Interface edits in a minibinder against a DUF3299 domain-containing protein

The target was a DUF3299 domain-containing protein from Rhodobacterales, possibly represented by a single domain. Its binding site spanned several strands and adjoining loops, where aromatic side chains lay among acidic ones.

Target sequence: MRALPLIALALLSQPAMANPWDLITGITYKETETETSWSVEKTIPEELRAQAGEFTITGFYVPVEAQAQVTQFLLVPDPADCPFCGTNGYGPTLEVQMSRPVPDMAEATEVTVTGTLNFDESPETYRAVFLTEGALVN

Starting sequence of the 70-residue helical binder: SRRARDRFQLMMLLVERGAERGNESEARRIYGYFRRFRRANPRYAEAVLRFLRRKDPRMYERFMEFAAEE

Computed backbone of the complex, before any changes:
Amino acid sequence: MRALPLIALALLSQPAMANPWDLITGITYKETETETSWSVEKTIPEELRAQAGEFTITGFYVPVEAQAQVTQFLLVPDPADCPFCGTNGYGPTLEVQMSRPVPDMAEATEVTVTGTLNFDESPETYRAVFLTEGALVN
Amino acid sequence: SRRARDRFQLMMLLVERGAERGNESEARRIYGYFRRFRRANPRYAEAVLRFLRRKDPRMYERFMEFAAEE
């Protein structure tokens, strides 16, 4: 009797899907400052560029507007990231532009937003990635 | 370090958004962030102020006024 070789299923290992914040963290920045100018060149990873269009992300609210209804805010990936307390590291930042005003929130409120992912290649701004037509997801 | 760089990037984005709108109440909120940032990141804070002075001299003057209130 010949035993048939069992082919191992060792090929089922698959890479973990990158979370949205890991993709955003992959952006690199090169600043150039002279006596009369400032500019920033961004390198946006192709995997992040492939996420252009409909995009959903969960993050923590960083207030910018000082009013009861807001249309623009920032998100960060970690609630322990007091933006400026000097504790555990801050992750990347995503600007969110809402399709409609929403009530202001406490700093670090967790929100999930869906919208259109955009890129900013202008050397005149530090913004590299932002969400437009944002809507809160229940 | 990477942490200081990430805080710098966040601070730069905050001042850009505040400069774009020019609202005093928002400038005061952003100054609150900047004040905490400066305490831990004095060299990067100098870079933020150089950028702000070029981007929006009026908001820069508001920051100087807010600092003087302390």

All structures and binding outcomes were computed predictions, and none was measured in an assay. Each design was made from, and compared with, the best design so far, and edits were carried forward only where stated.

Carrying Phe8Asp/Met12Val, the binder was predicted to attach much less firmly. In helix 1, Met12 had rested against target Trp38 and Tyr126, while Phe8 only grazed target Glu31 and Tyr126. The variant could not be placed reliably, so lost packing against these aromatic rings remained only a possible cause.

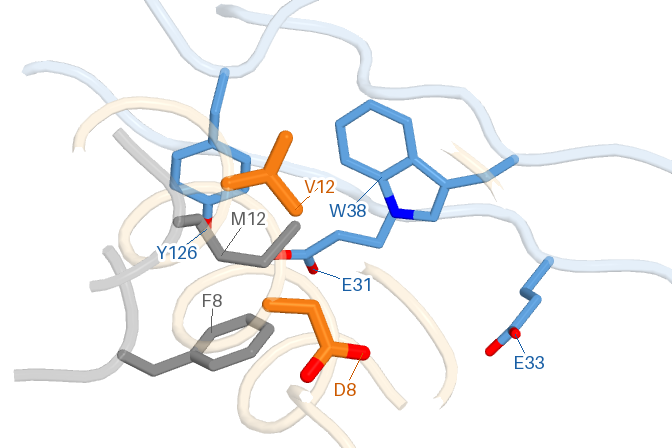
Phe8Asp/Met12Val overlaid on the earlier pose near target Glu31, Trp38 and Tyr126, with old side chains gray, new ones orange and target residues blue. The close-ups each come from a single predicted structure, whose polar contacts are dashed; a bond that most other predictions lack is treated as absent in the text.

Per the model, Arg3Lys/Ser25Ala/Tyr33Phe probably boosted affinity, and all three edits were kept. Lys3 traded contact with target Gly89 for Asn88 and a hydrogen bond to the Thr87 backbone. In helix 2, Phe33 lacked the hydroxyl that had bonded to the target Pro63 backbone but nestled among Val62, Pro63, Phe84 and Glu107. Binder position 25 stayed peripheral.

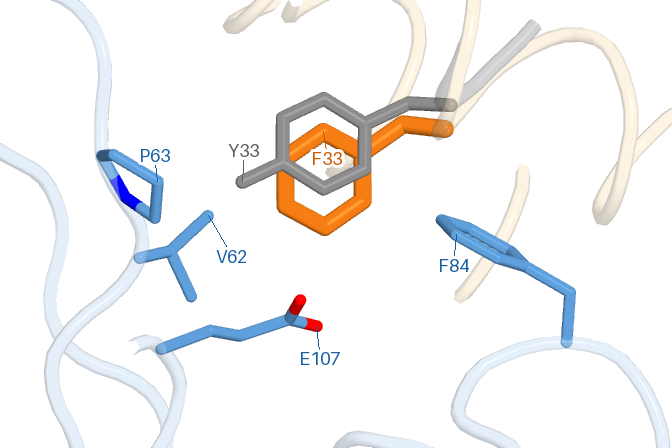
Tyr33Phe with target Val62, Pro63, Phe84 and Glu107.

After Phe8Tyr/Arg21Ile, the binder was expected to bind tighter, and both edits were retained. Tyr8 stayed against target Tyr126 and added a hydrogen bond to Glu31, a natural partner for its hydroxyl. Ile21 still touched target Glu65 without the former salt bridge, suggesting that this charge pair was dispensable.

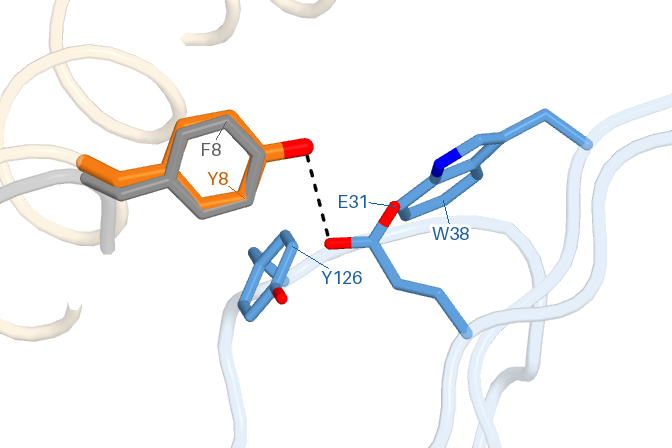
Phe8Tyr with target Glu31, Trp38 and Tyr126.

The modelled binder bearing Glu16Thr/Glu26Gln/Arg36Val engaged the target far less tightly than the best design so far. Glu16 in helix 1 had hydrogen-bonded to target Thr125 and the Tyr126 backbone, which threonine was probably too short to do. Val36 lost a bond to the target Pro83 backbone, whereas Gln26 gained one to that of Val64.

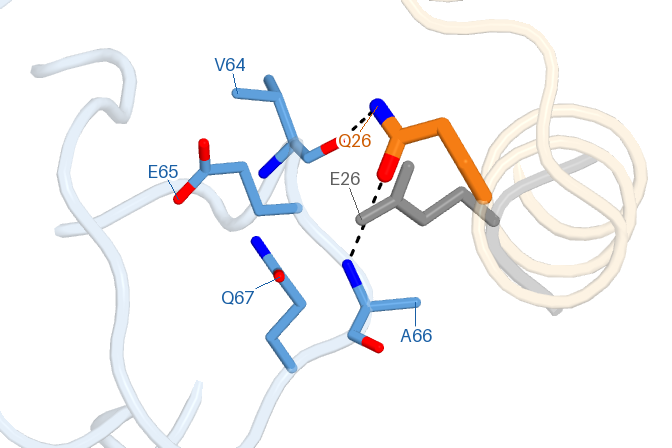
Glu26Gln with target Val64, Glu65, Ala66 and Gln67.

For the Lys3Tyr/Arg7Leu design, predicted affinity declined sharply. Early in helix 1, Lys3 had touched target Gly89, and Arg7 had lain against target Phe84 and Tyr90 while bonding to the Asn88 backbone. This loop may favor flexible polar partners, although the variant gave no dependable pose to examine.

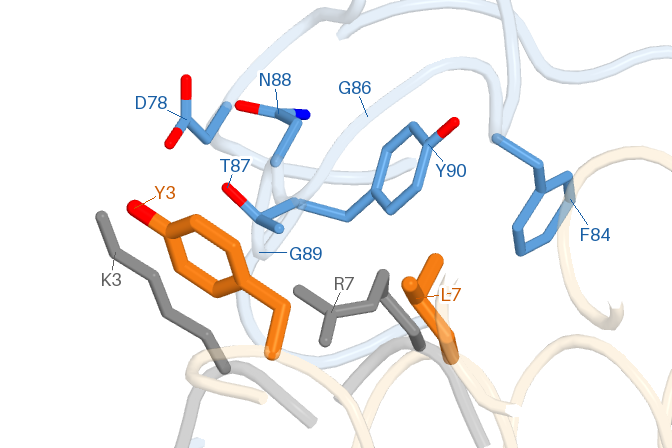
Lys3Tyr/Arg7Leu overlaid on the earlier pose near target Phe84, Asn88, Gly89 and Tyr90.

With Glu16Asp/Arg17Tyr, the binder was predicted to attach less firmly. The shorter Asp16 kept the bond to target Thr125 but missed the Tyr126 backbone. Tyr17 gave up arginine's salt bridge with target Glu95 and hydrogen-bonded to Glu65 instead. Either loss could have contributed.

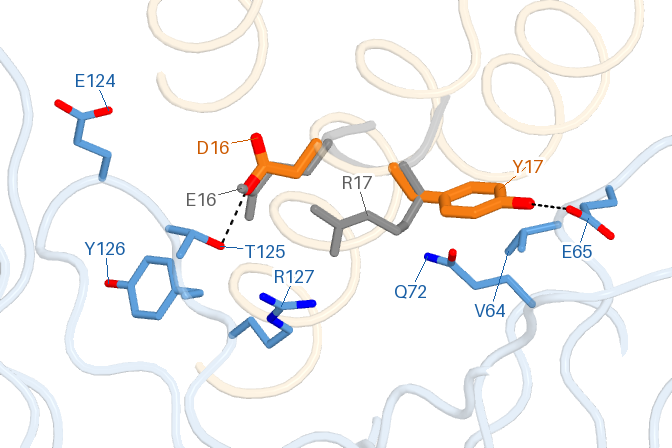
Glu16Asp/Arg17Tyr with target Glu65, Gln72, Thr125 and Tyr126.

According to the model, Arg7Gln/Gln9Pro/Glu26Thr probably raised affinity, and the set was carried forward. Local contacts did not explain this, since the three positions lost hydrogen bonds to target Asn88, Tyr29 and Ala66, respectively. However, the binder shifted, with its Asn23 now bonding to target Glu65 and its Arg29 to the target Pro63 backbone.

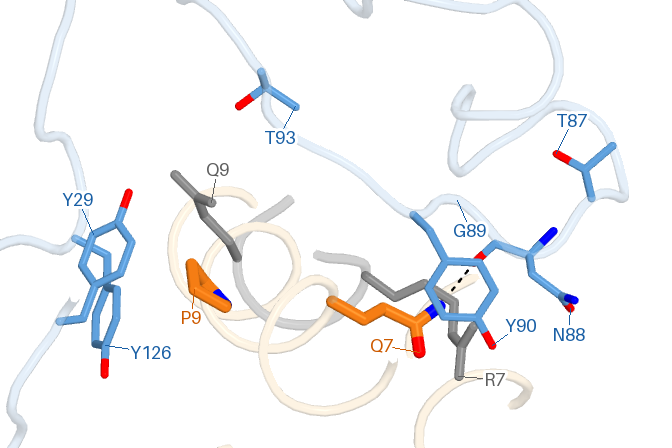
Arg7Gln/Gln9Pro with target Tyr29, Asn88, Tyr90 and Tyr126.

After Met12Val/Arg29Lys, the binder was expected to bind much more loosely. Val12 still met target Tyr126 but no longer reached Trp38. In helix 2, Lys29 lost arginine's bonds to the target Pro63 and Val64 backbone and its salt bridge with Glu107, plausibly because one amine cannot span as many partners as a guanidinium group.

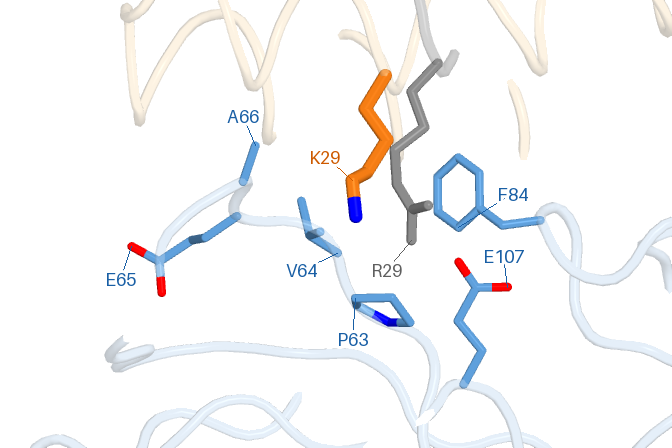
Arg29Lys with target Pro63, Val64, Ala66, Phe84 and Glu107.

The binder bearing Met12Tyr/Leu13His/Leu14Met engaged the target far less tightly in the prediction. Tyr12 lacked contact with target Trp38, His13 brought a polar ring against target Leu74 while bonding to Thr93, and Met14 kept target Phe84 but left Val64 and Pro83. The pose shifted and Tyr8 lost its target contacts, suggesting that the middle of helix 1 fitted poorly.

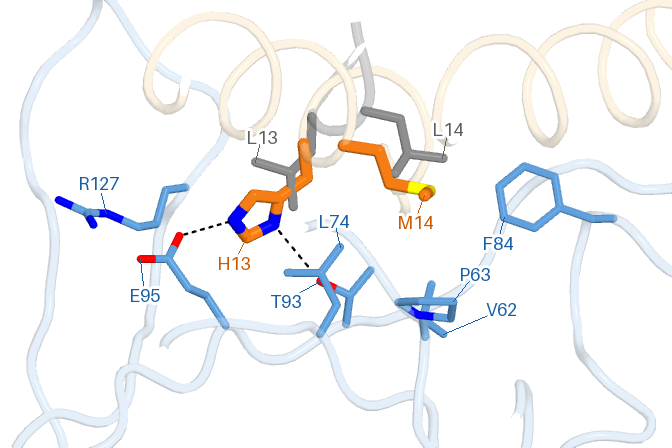
Leu13His/Leu14Met with target Val62, Leu74, Phe84, Thr93 and Arg127.

For Met12Lys/Ile21Arg, computed affinity fell steeply. Lys12 and Arg21 formed salt bridges with target Glu31 and Glu65, respectively, but position 12 again left target Trp38, and in the altered pose Tyr8 lost its bond to target Glu31. The new charge pairs apparently could not replace these contacts.

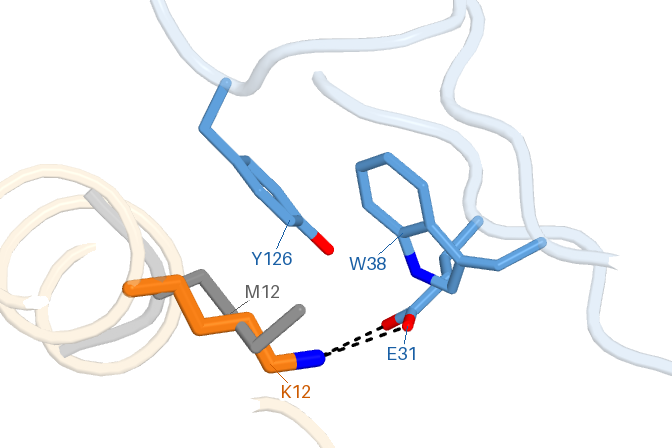
Met12Lys with target Glu31, Trp38 and Tyr126.

Carrying Tyr8Phe/Ile21Thr/Arg54Lys, the binder was predicted to attach about as firmly, and the edits were not kept. Phe8 lost the hydrogen bond to target Glu31 but reached Trp38, perhaps in compensation. Thr21 only brushed target Glu65, while Lys54 in helix 3 preserved the salt bridge with target Glu33.

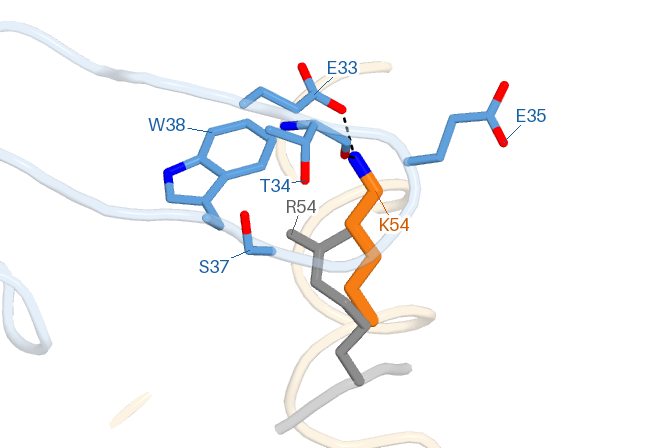
Arg54Lys with target Glu33, Thr34, Glu35 and Trp38.

Per the model, Arg29Lys/Ile30Val/Phe33Leu probably lowered affinity. Lys29 bonded to the target Pro63 backbone but again lost Val64 and Glu107. The smaller Val30 withdrew from target Phe84, although Leu33 now touched that ring. The result was consistent with a preference for arginine at binder position 29 without isolating it.

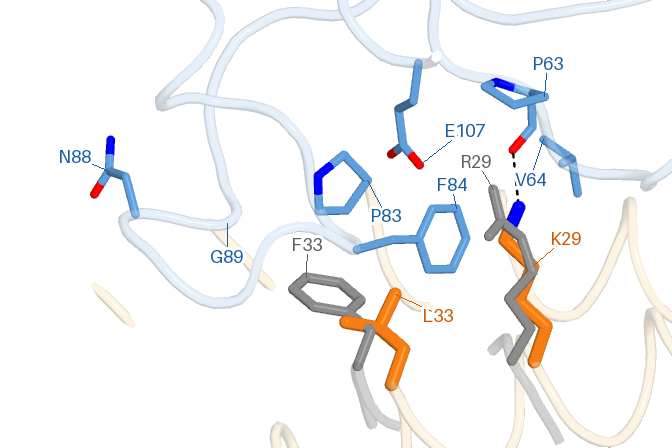
Arg29Lys/Phe33Leu with target Pro63, Val64, Pro83, Phe84 and Glu107.

After Tyr8Leu/Leu10Phe/Phe33Tyr, the binder was expected to bind much as before. Leu8 scarcely reached target Glu31, but the larger Phe10 settled against target Tyr29 and the loop from Tyr90 to Pro92. Tyr33 regained its bond to the target Pro63 backbone, so gains and losses may have cancelled.

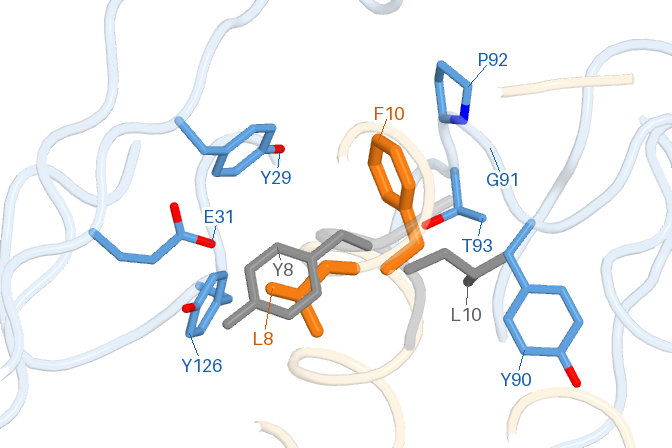
Tyr8Leu/Leu10Phe with target Tyr29, Glu31, Tyr90 and Pro92.

The modelled binder bearing Met12Tyr/Leu13Gln engaged the target less tightly than the best design so far. Gln13 added a hydrogen bond to target Thr93, but Tyr12 missed target Trp38, and the binder moved, separating its Tyr8 from target Glu31 and Tyr126. A rigid ring seemed a poor substitute for flexible methionine.

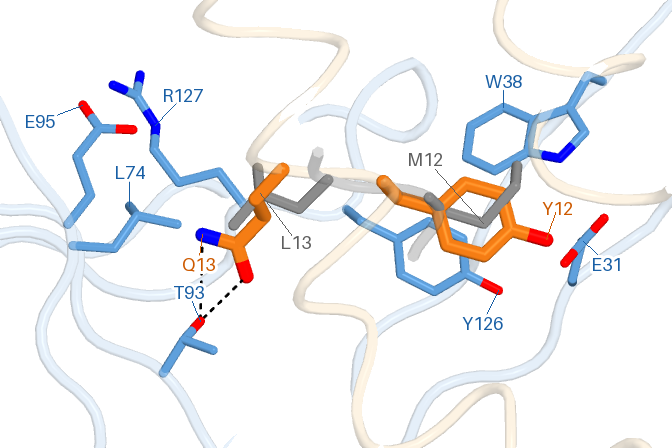
Met12Tyr/Leu13Gln with target Trp38, Thr93, Tyr126 and Arg127.

For Tyr8Glu/Phe33Val, predicted affinity held roughly steady. Glu8 lost tyrosine's contacts and placed a like charge near target Glu31, while Val33 made nonpolar contacts with target Pro83 and Phe84. Neither binder position appeared to require an aromatic ring.

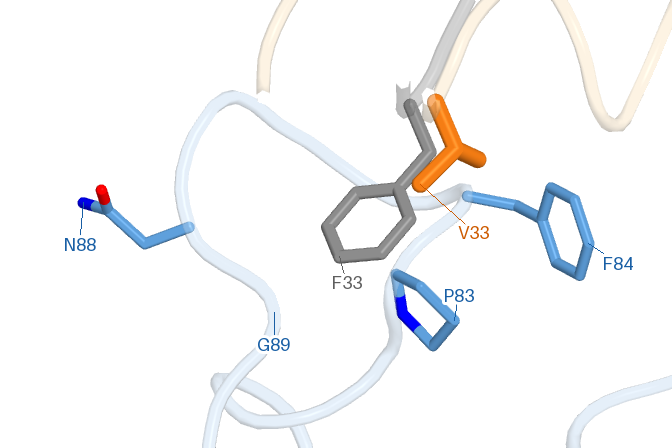
Phe33Val with target Pro83, Phe84, Asn88 and Gly89.

With Arg17Ala/Ile21Leu, the binder was predicted to attach less firmly. Ala17 touched target Val64 in a shifted pose but could not pair with Glu95, whereas Leu21 remained against target Glu65. The lost salt bridge was the likelier cause, even though Arg17 had sat near the like charge of target Arg127.

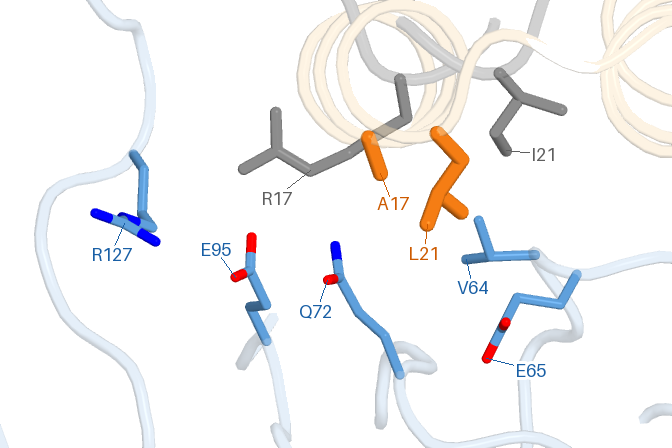
Arg17Ala/Ile21Leu with target Val64, Glu65, Glu95 and Arg127.

In the model, Leu14Glu/Arg17Ala probably reduced affinity greatly. The binder moved, and neither new residue kept a stable contact. Beyond removing the bridge to target Glu95, this design put a carboxylate where Leu14 had met target Val64, Pro83 and Phe84, a nonpolar patch presumably ill suited to charge.

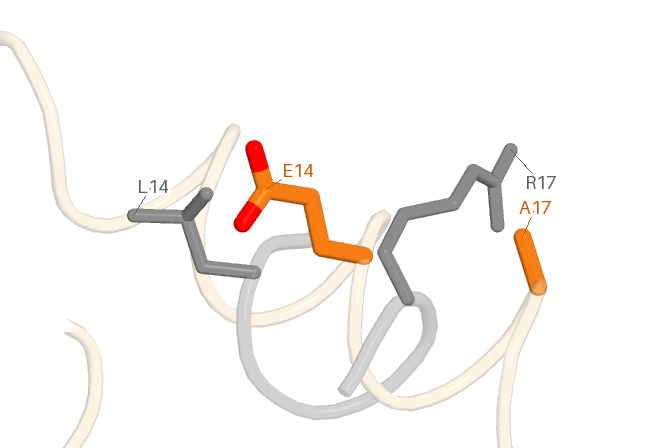
Leu14Glu/Arg17Ala, with the old binder overlaid on the new pose and no target residue near enough to draw.

After Pro9Gln/Glu61Arg, the binder was expected to bind tighter, and both edits were kept. Glutamine, which generally suits a helix better than proline, restored the hydrogen bond to target Tyr29. The pose shifted, and binder Lys3 bonded to the target Gly86 backbone. Arg61 in helix 4 made no lasting target contact, though an indirect effect remained possible.

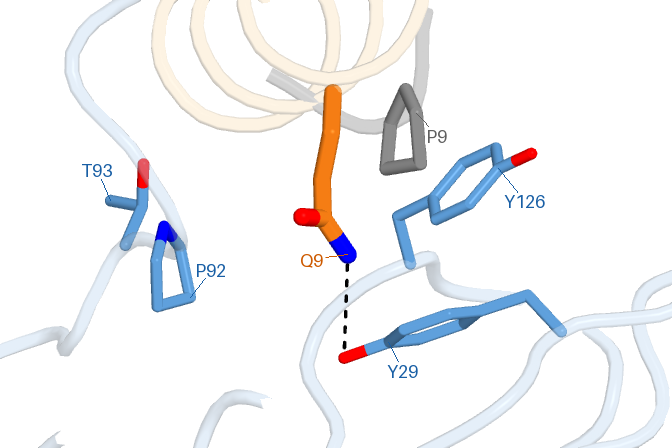
Pro9Gln with target Tyr29, Pro92, Thr93 and Tyr126.

The binder bearing Met11Leu/Glu16Asp/Phe51Pro engaged the target far less tightly in the prediction. Leu11 lost contact with target Phe84, and Asp16 again fell short of the target Tyr126 backbone. Pro51 still touched target Trp38 but, lacking a backbone amide hydrogen, may have destabilized helix 3.

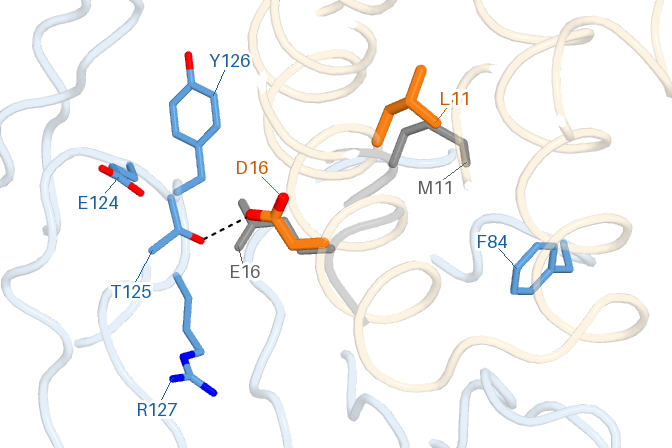
Met11Leu/Glu16Asp with target Phe84, Thr125 and Tyr126.

The best design overall carried Arg3Lys/Arg7Gln/Phe8Tyr/Arg21Ile/Ser25Ala/Glu26Thr/Tyr33Phe/Glu61Arg. It ranked far above the start in predicted binding, and its interface was modelled with confidence.

Final sequence: SRKARDQYQLMMLLVERGAEIGNEATARRIYGFFRRFRRANPRYAEAVLRFLRRKDPRMYRRFMEFAAEE

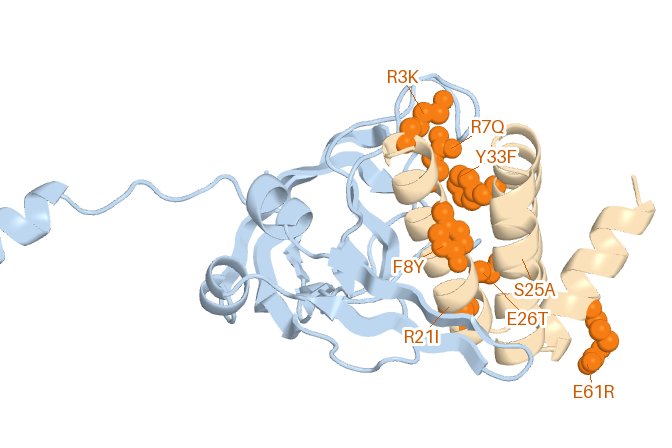
The final complex, with the target pale blue, the binder pale orange and side chains that differ from the start as orange spheres.

Because edits came in groups, individual preferences were inferred. The predictions favored a nonpolar center on helix 1, with Met12 against target Trp38 and Tyr126, Leu13 against target Thr93, Tyr126 and Arg127, and Leu14 against target Leu74 and Phe84. Around it they favored long polar side chains: Glu16 for target Thr125 and the Tyr126 backbone, Arg17 for target Glu95, and Arg29 for the target backbone from Pro63 to Glu65 and a nearby acid. Flexible polar residues at binder positions 3 and 7 appeared to suit the loop around target Asn88, and either lysine or arginine at 54 paired with target Glu33. Binder positions 8, 21 and 33 tolerated more variety.

The predictions disfavored designs that replaced Met12, made positions 13 or 14 polar, shortened Glu16, removed arginine from 17 or 29, or put proline at 51. New hydrogen bonds or salt bridges did not rescue any design in which binder position 12 had lost contact with target Trp38.